Designing a nanobody against glutaredoxin-2

A tyrosine on a helix near the C-terminus marks this site on mitochondrial glutaredoxin-2 from Endopterygota. The structures and binding effects described here all come from computation, and none has been measured.

Target sequence: MSSKKLDLVKKLIESDFVVIFSKTFCPHCNVTKNIFEDIDQNFTAIELDRRKDCEEIQKVLKRITGARTVPRVFVNGVFIGGASDVKELYENGDLLKYLNNYNRT

Starting nanobody: QVQLQESGGGLVQAGGSLRLSCAASGILLSEAGAAWYRQTPGKQRERIAIIMVAGVTTYVDSVKGRFTISRDDAKNTMYLQMNSLIPEDTAVYYCNLVLVARPRIDVFWGRGTQVTVSS

Here is the predicted structure of the unmutated complex.
Amino acid sequence: MSSKKLDLVKKLIESDFVVIFSKTFCPHCNVTKNIFEDIDQNFTAIELDRRKDCEEIQKVLKRITGARTVPRVFVNGVFIGGASDVKELYENGDLLKYLNNYNRT
Amino acid sequence: QVQLQESGGGLVQAGGSLRLSCAASGILLSEAGAAWYRQTPGKQRERIAIIMVAGVTTYVDSVKGRFTISRDDAKNTMYLQMNSLIPEDTAVYYCNLVLVARPRIDVFWGRGTQVTVSS
């Protein structure tokens, strides 16, 4: 695993307040995007299936999040989970509560 | 009850060093994302360094190479080593913990410690 790809992933995580590592055809990724759209939260999606370095990025995501699966969701540099985690946080109100710590809108 | 206690701030000459500490009780640092923020009057707090649960660190460009975030799990304490300080580093520094413990996200803040860098 190259340090250059770790540095790239760090920069991608920092590129927006909400960053979703995603694949364009993934239903779980689309559900996750819809959750953020539903609460009017802008996000950047990194569509791994459209990148030549997809496999390398997924290896880095496994190292830093514990899984290589998509989606991998970061808010303000903090990994908050995959699709099921984000759905659960959305449904119980904790996602909005957490986002509001940062005076978003 | 979670408590965060910052220490190590103070007055230092430009070019000097300080080490900030954030001692935590009621929460294990090894289970939380940890960060240092700083704030100058009239501005929003800015996050300057993160240490993720997995131990991976990130820094904003203005402190990269000069500041180092670290964690001592045995002491349940997070640190910020600040080297080559410049007057622009003058701010109140806050520790921040984010615990992602499904189905909850909890956010905790310290009360802050002042760092003043004189020229």

Numbering runs sequentially along each chain, without an antibody scheme. In the starting model, the binder's CDR3 covers that tyrosine, Y98, along with target V78, I80 and L89. CDR2 lies against target L6, K10, E14 and I64, while framework Y37 and R47 hydrogen-bond to target N76. Each variant is compared with the parent, the best design so far.

Variant 1. With I to V at position 105, in CDR3, predicted binding is severely impaired. The parent's isoleucine packs against target I80, L89 and Y98. Valine is one carbon shorter and may underfill this hydrophobic patch, but the model yields no reliable pose to confirm that.

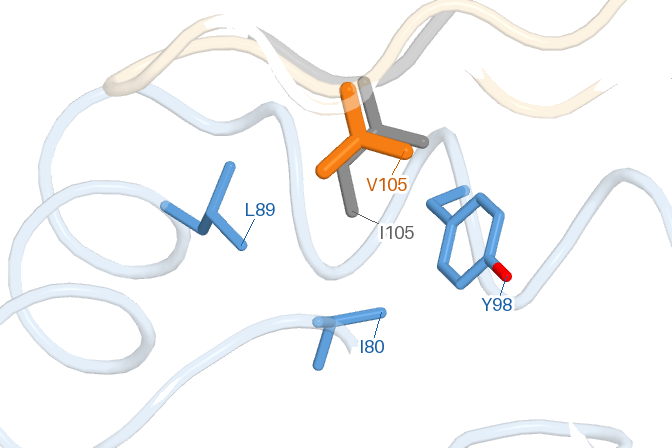
I to V at position 105 beside target I80, L89 and Y98, with the old side chain gray, the new one orange and target residues blue. Dashes in these pictures mark polar contacts in a single prediction; some don't hold up in repeat predictions, and the text doesn't count them.

Variant 2. Set against the parent, R to Q at position 102, in CDR3, has superior predicted binding. A salt bridge to target D85 gives way to simple packing, and binder Q44 gains contact with target N103. An exposed salt bridge may barely repay the cost of ordering and desolvating arginine. This variant becomes the parent.

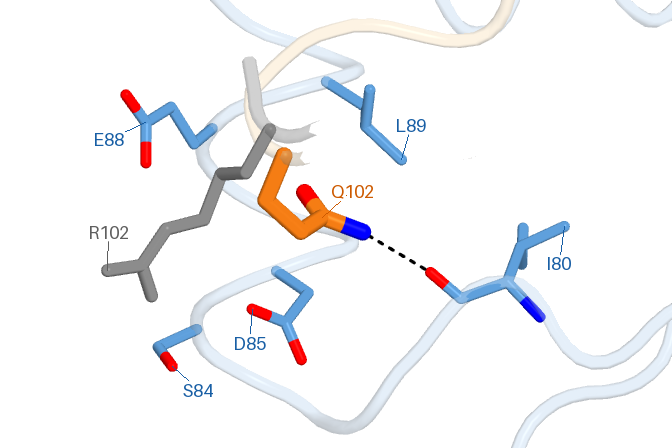
R to Q at position 102, with target D85, E88 and L89.

Variant 3. The form with P to G at position 103, in CDR3, is predicted to perform better than the parent. The backbone hydrogen bond to target N92 survives, while packing on target E88 and the new Q44 contact disappear. Removing the proline ring may let the loop settle more comfortably. The mutation is kept.

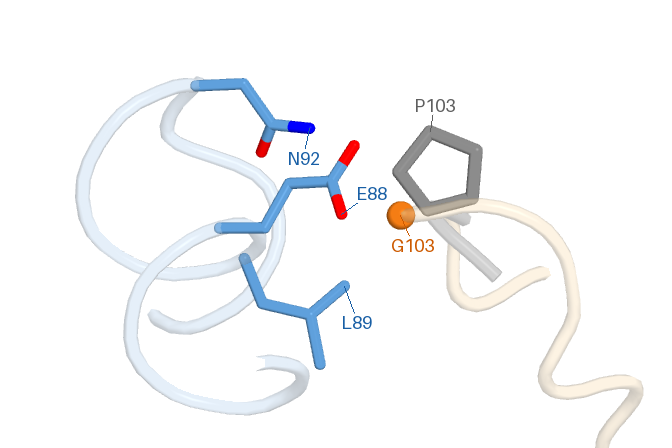
P to G at position 103, with target E88, L89 and N92.

Variant 4. T to W at position 57, in CDR2, underperforms the parent in the prediction. Both residues hydrogen-bond to target K10 through their backbone, and the large indole finds no new partner. The contacts leave the loss unexplained, and threonine stays.

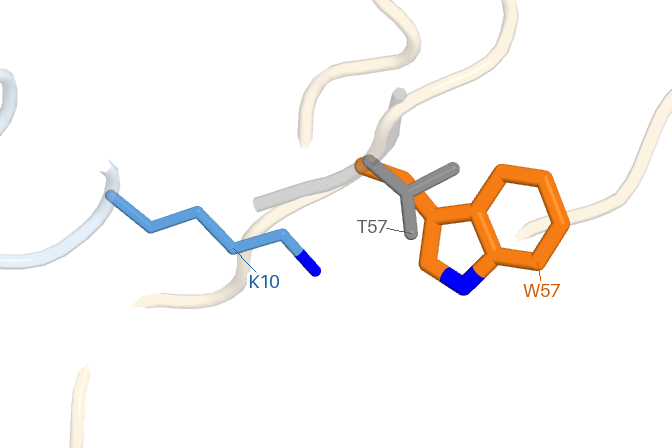
T to W at position 57, with target K10.

Variant 5. The variant with G to N at position 103 shows essentially unchanged predicted binding. Asparagine keeps the backbone bond to target N92 and packs on E88, while binder Q44 hydrogen-bonds to the target's own N103. These additions bring no evident benefit, so glycine remains.

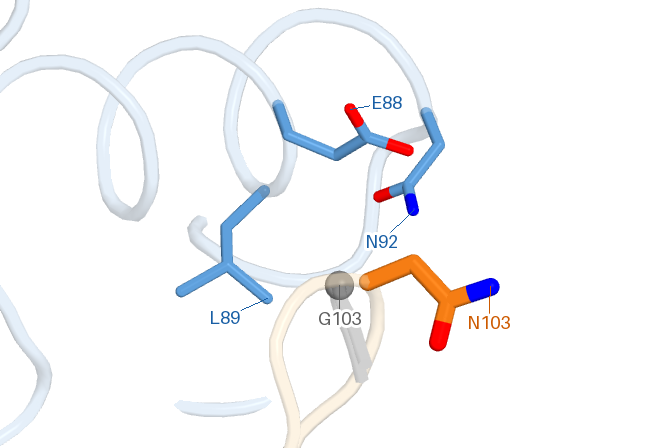
G to N at position 103, with target E88, L89 and N92.

Variant 6. With T in place of I at position 105, binding is expected to deteriorate sharply. Threonine touches target L89 and hydrogen-bonds to the I80 backbone, but loses packing on I80 and Y98 and the parent's backbone bond to D94. The pose shifts, forming contacts elsewhere but breaking hydrogen bonds to target N76. A small polar residue seems ill suited to this patch.

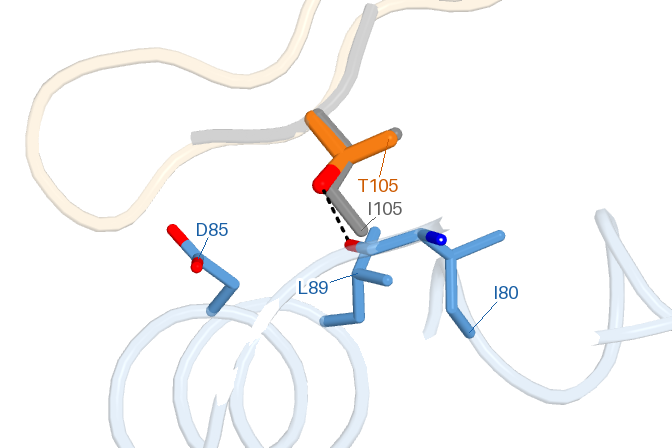
I to T at position 105, with target I80, D85 and L89 and the old binder laid onto the new pose.

Variant 7. Under G to A at position 103, predicted binding is preserved. The backbone bond to target N92 persists. Since glycine, asparagine and alanine fare alike, the earlier gain probably comes from removing proline rather than from glycine's special flexibility. The parent is unchanged.

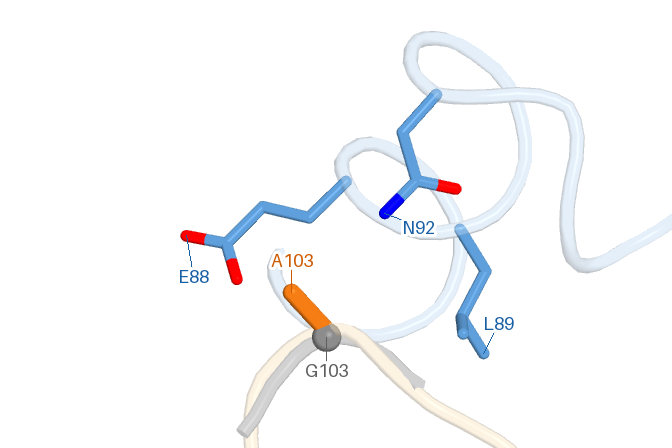
G to A at position 103, with target E88, L89 and N92.

Variant 8. T to I at position 58, in CDR2, proves superior to the parent in computed binding. Isoleucine gives up a hydrogen bond to target E14, keeps packing on K10 and E14, and reaches I13. Even charged residues have nonpolar stems, which plausibly suit a hydrophobic partner. The mutation is carried forward.

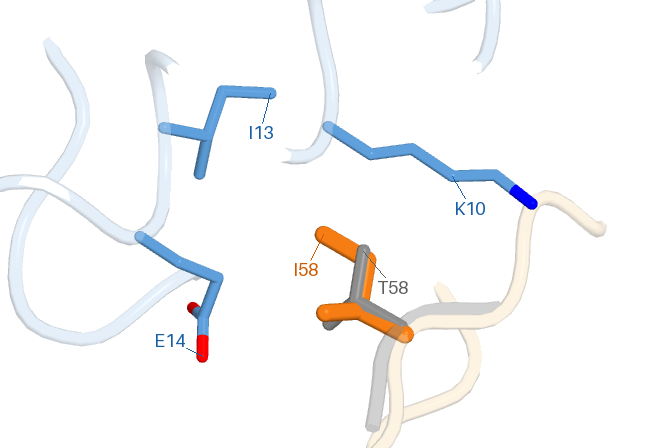
T to I at position 58, with target K10, I13 and E14.

Variant 9. The form with V to W at position 98, in CDR3, is predicted to perform far worse than the parent. Valine touches target V78 and Y98, but tryptophan retains only V78. Hydrogen bonds from binder R47 to target N76 and binder I105 to target D94 also go, suggesting that the bulky ring pries the surfaces apart.

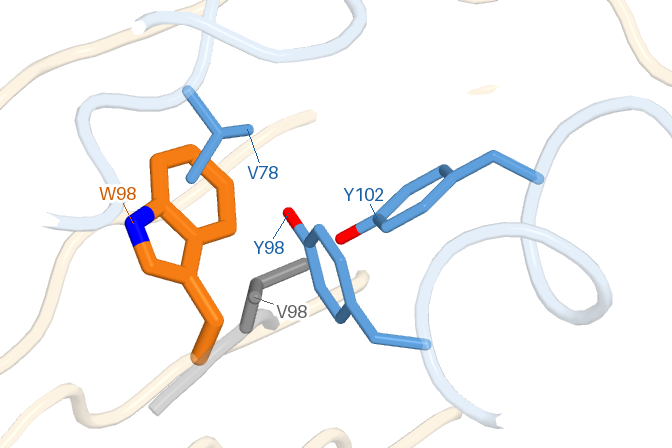
V to W at position 98, with target V78, Y98 and Y102.

Variant 10. I to V at position 58 falls short of the parent in predicted binding. Valine still packs on target K10 and E14 but no longer reaches I13. Isoleucine's extra carbon appears to bury useful surface on this helix, so it stays.

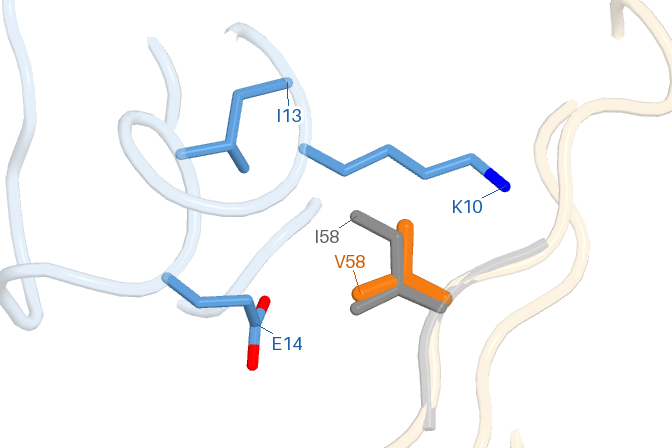
I to V at position 58, with target K10, I13 and E14.

Variant 11. The variant with I to R at position 58 shows much poorer predicted binding. No dependable pose emerges to compare with isoleucine's packing on target K10, I13 and E14. Arginine could in principle pair with E14, but its length and a positive charge near K10 may count against it.

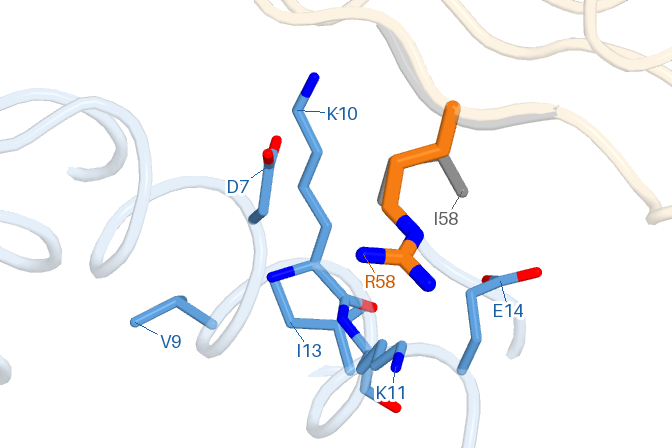
I to R at position 58, laid onto the earlier design's pose, with target K10, I13 and E14.

Variant 12. With A to I at position 54, in CDR2, binding is expected to remain about the same. The larger side chain adds target R63 to the existing contact with I64, while binder I58 loses touch with target I13. The two changes may offset each other, and alanine is retained.

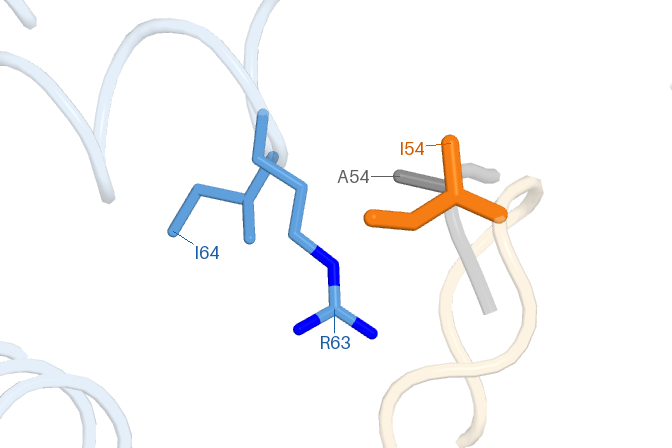
A to I at position 54, with target R63 and I64.

Variant 13. Under G to A at position 33, in CDR1, predicted binding is improved. Glycine makes no consistent contact, whereas alanine's methyl group rests on target V78. It probably fills a small hydrophobic gap and may also steady the backbone. This variant is the new parent.

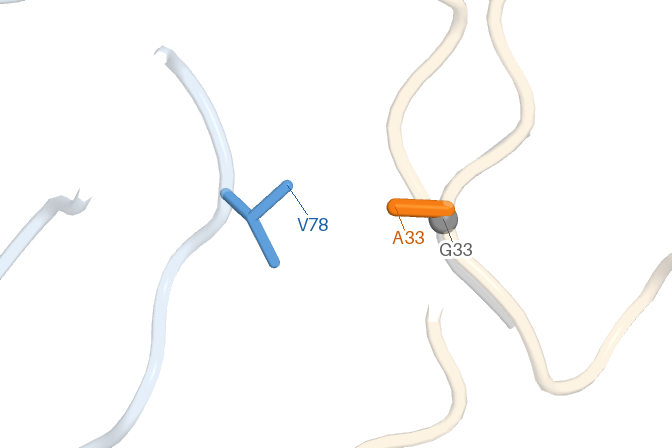
G to A at position 33, with target V78.

Variant 14. Compared with the parent, I to H at position 105 is far inferior in computed binding. Histidine touches target L89 and Y98 but loses I80 and the backbone bond to D94. Binder Y37 gains target Y102, yet the A33 contact and an R47 hydrogen bond to target N76 vanish. A flat, polar ring apparently fits this patch badly.

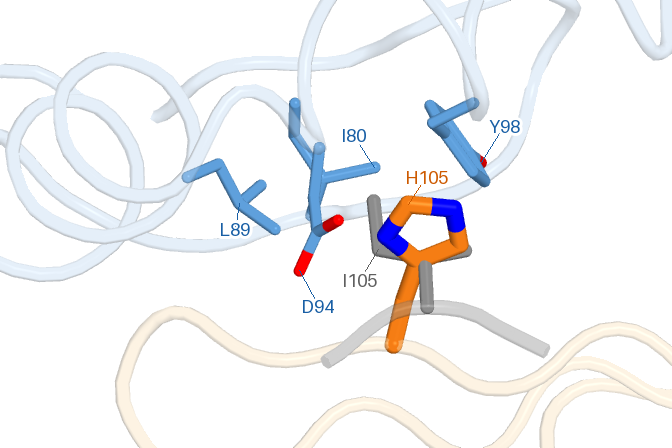
I to H at position 105, with target I80, L89, D94 and Y98.

Variant 15. The form with I to L at position 105 is predicted to perform worse than the parent. Leucine keeps the packing on target I80, L89 and Y98 and the bond to D94, so the contacts alone do not explain the drop. The two residues are isomers, which suggests that branching matters as well as size and hydrophobicity.

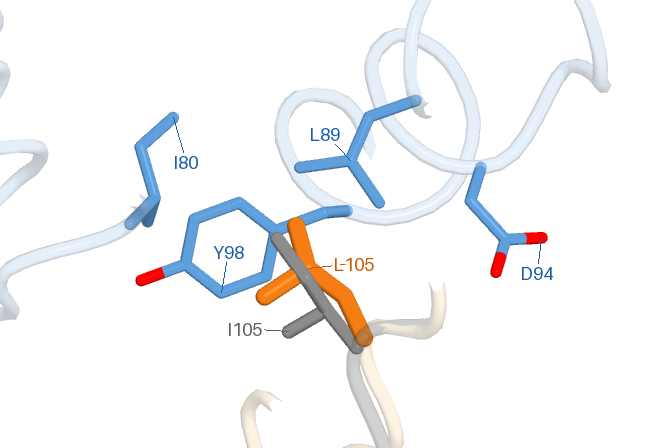
I to L at position 105, with target I80, L89, D94 and Y98.

Variant 16. A to M at position 33 trails the parent in the prediction. Methionine gains no partner beyond target V78, and binder V107 loses its contact with target N101. The gap seems to have room for a methyl group but not a long chain, so alanine stays.

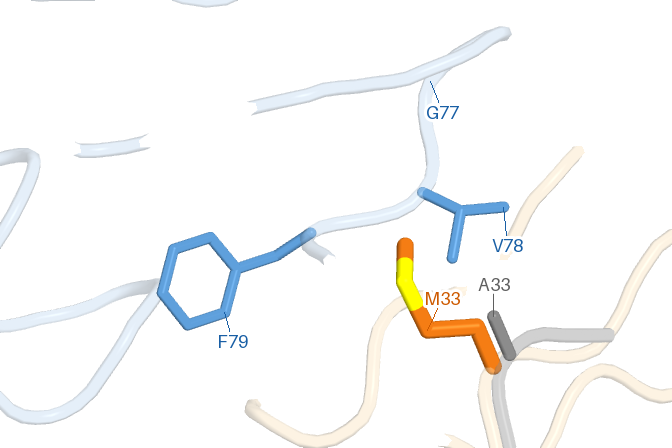
A to M at position 33, with target G77, V78 and F79.

Variant 17. The variant with R to K at position 104, in CDR3, shows little change in predicted binding. Both positive residues only graze target L89 and D94, which may explain the indifference. Elsewhere, binder M52 gains target I13 and binder V107 loses target N101. Arginine is retained.

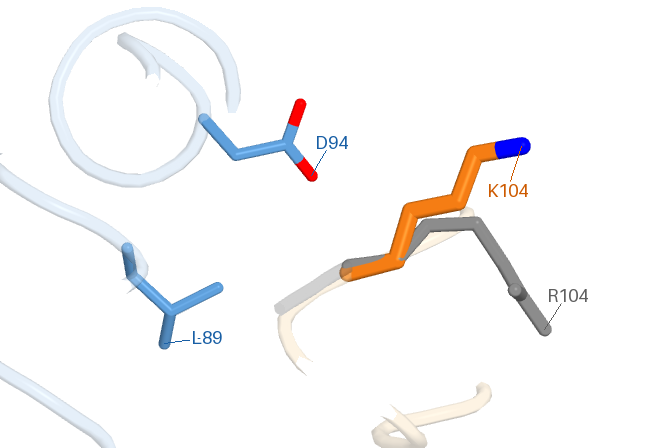
R to K at position 104, with target L89 and D94.

The best design is variant 13, which combines G to A at position 33, T to I at 58, R to Q at 102 and P to G at 103. It has a confidently modelled interface and is predicted to bind far better than the starting nanobody.

Final sequence: QVQLQESGGGLVQAGGSLRLSCAASGILLSEAAAAWYRQTPGKQRERIAIIMVAGVTIYVDSVKGRFTISRDDAKNTMYLQMNSLIPEDTAVYYCNLVLVAQGRIDVFWGRGTQVTVSS

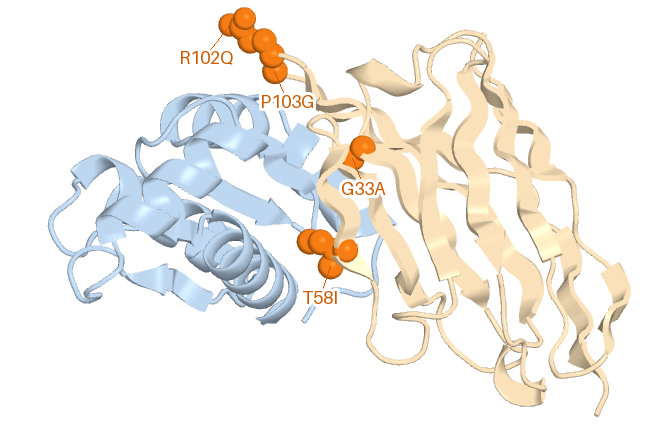
The final complex, with the target pale blue, the binder pale orange and side chains that differ from the start as orange spheres.

Against this target, the predictions favor closely fitted hydrophobic side chains. Binder position 105 wants isoleucine against target I80, L89 and Y98; leucine costs predicted binding, and valine, threonine and histidine cost much more. Around target V78, small residues do best: alanine at binder position 33 and valine at 98, rather than methionine and tryptophan. At binder position 58, isoleucine suits the helix bearing K10 and E14 better than threonine, valine or especially arginine.

The models also favor glutamine over arginine at binder position 102, and glycine, alanine or asparagine over proline at 103, while tryptophan is best avoided at 57. Positions 54 and 104 tolerate the swaps tried. Framework Y37 and R47, though never mutated, hold target N76 in the final model, and several of the poorest variants disturb those hydrogen bonds, so they appear worth preserving.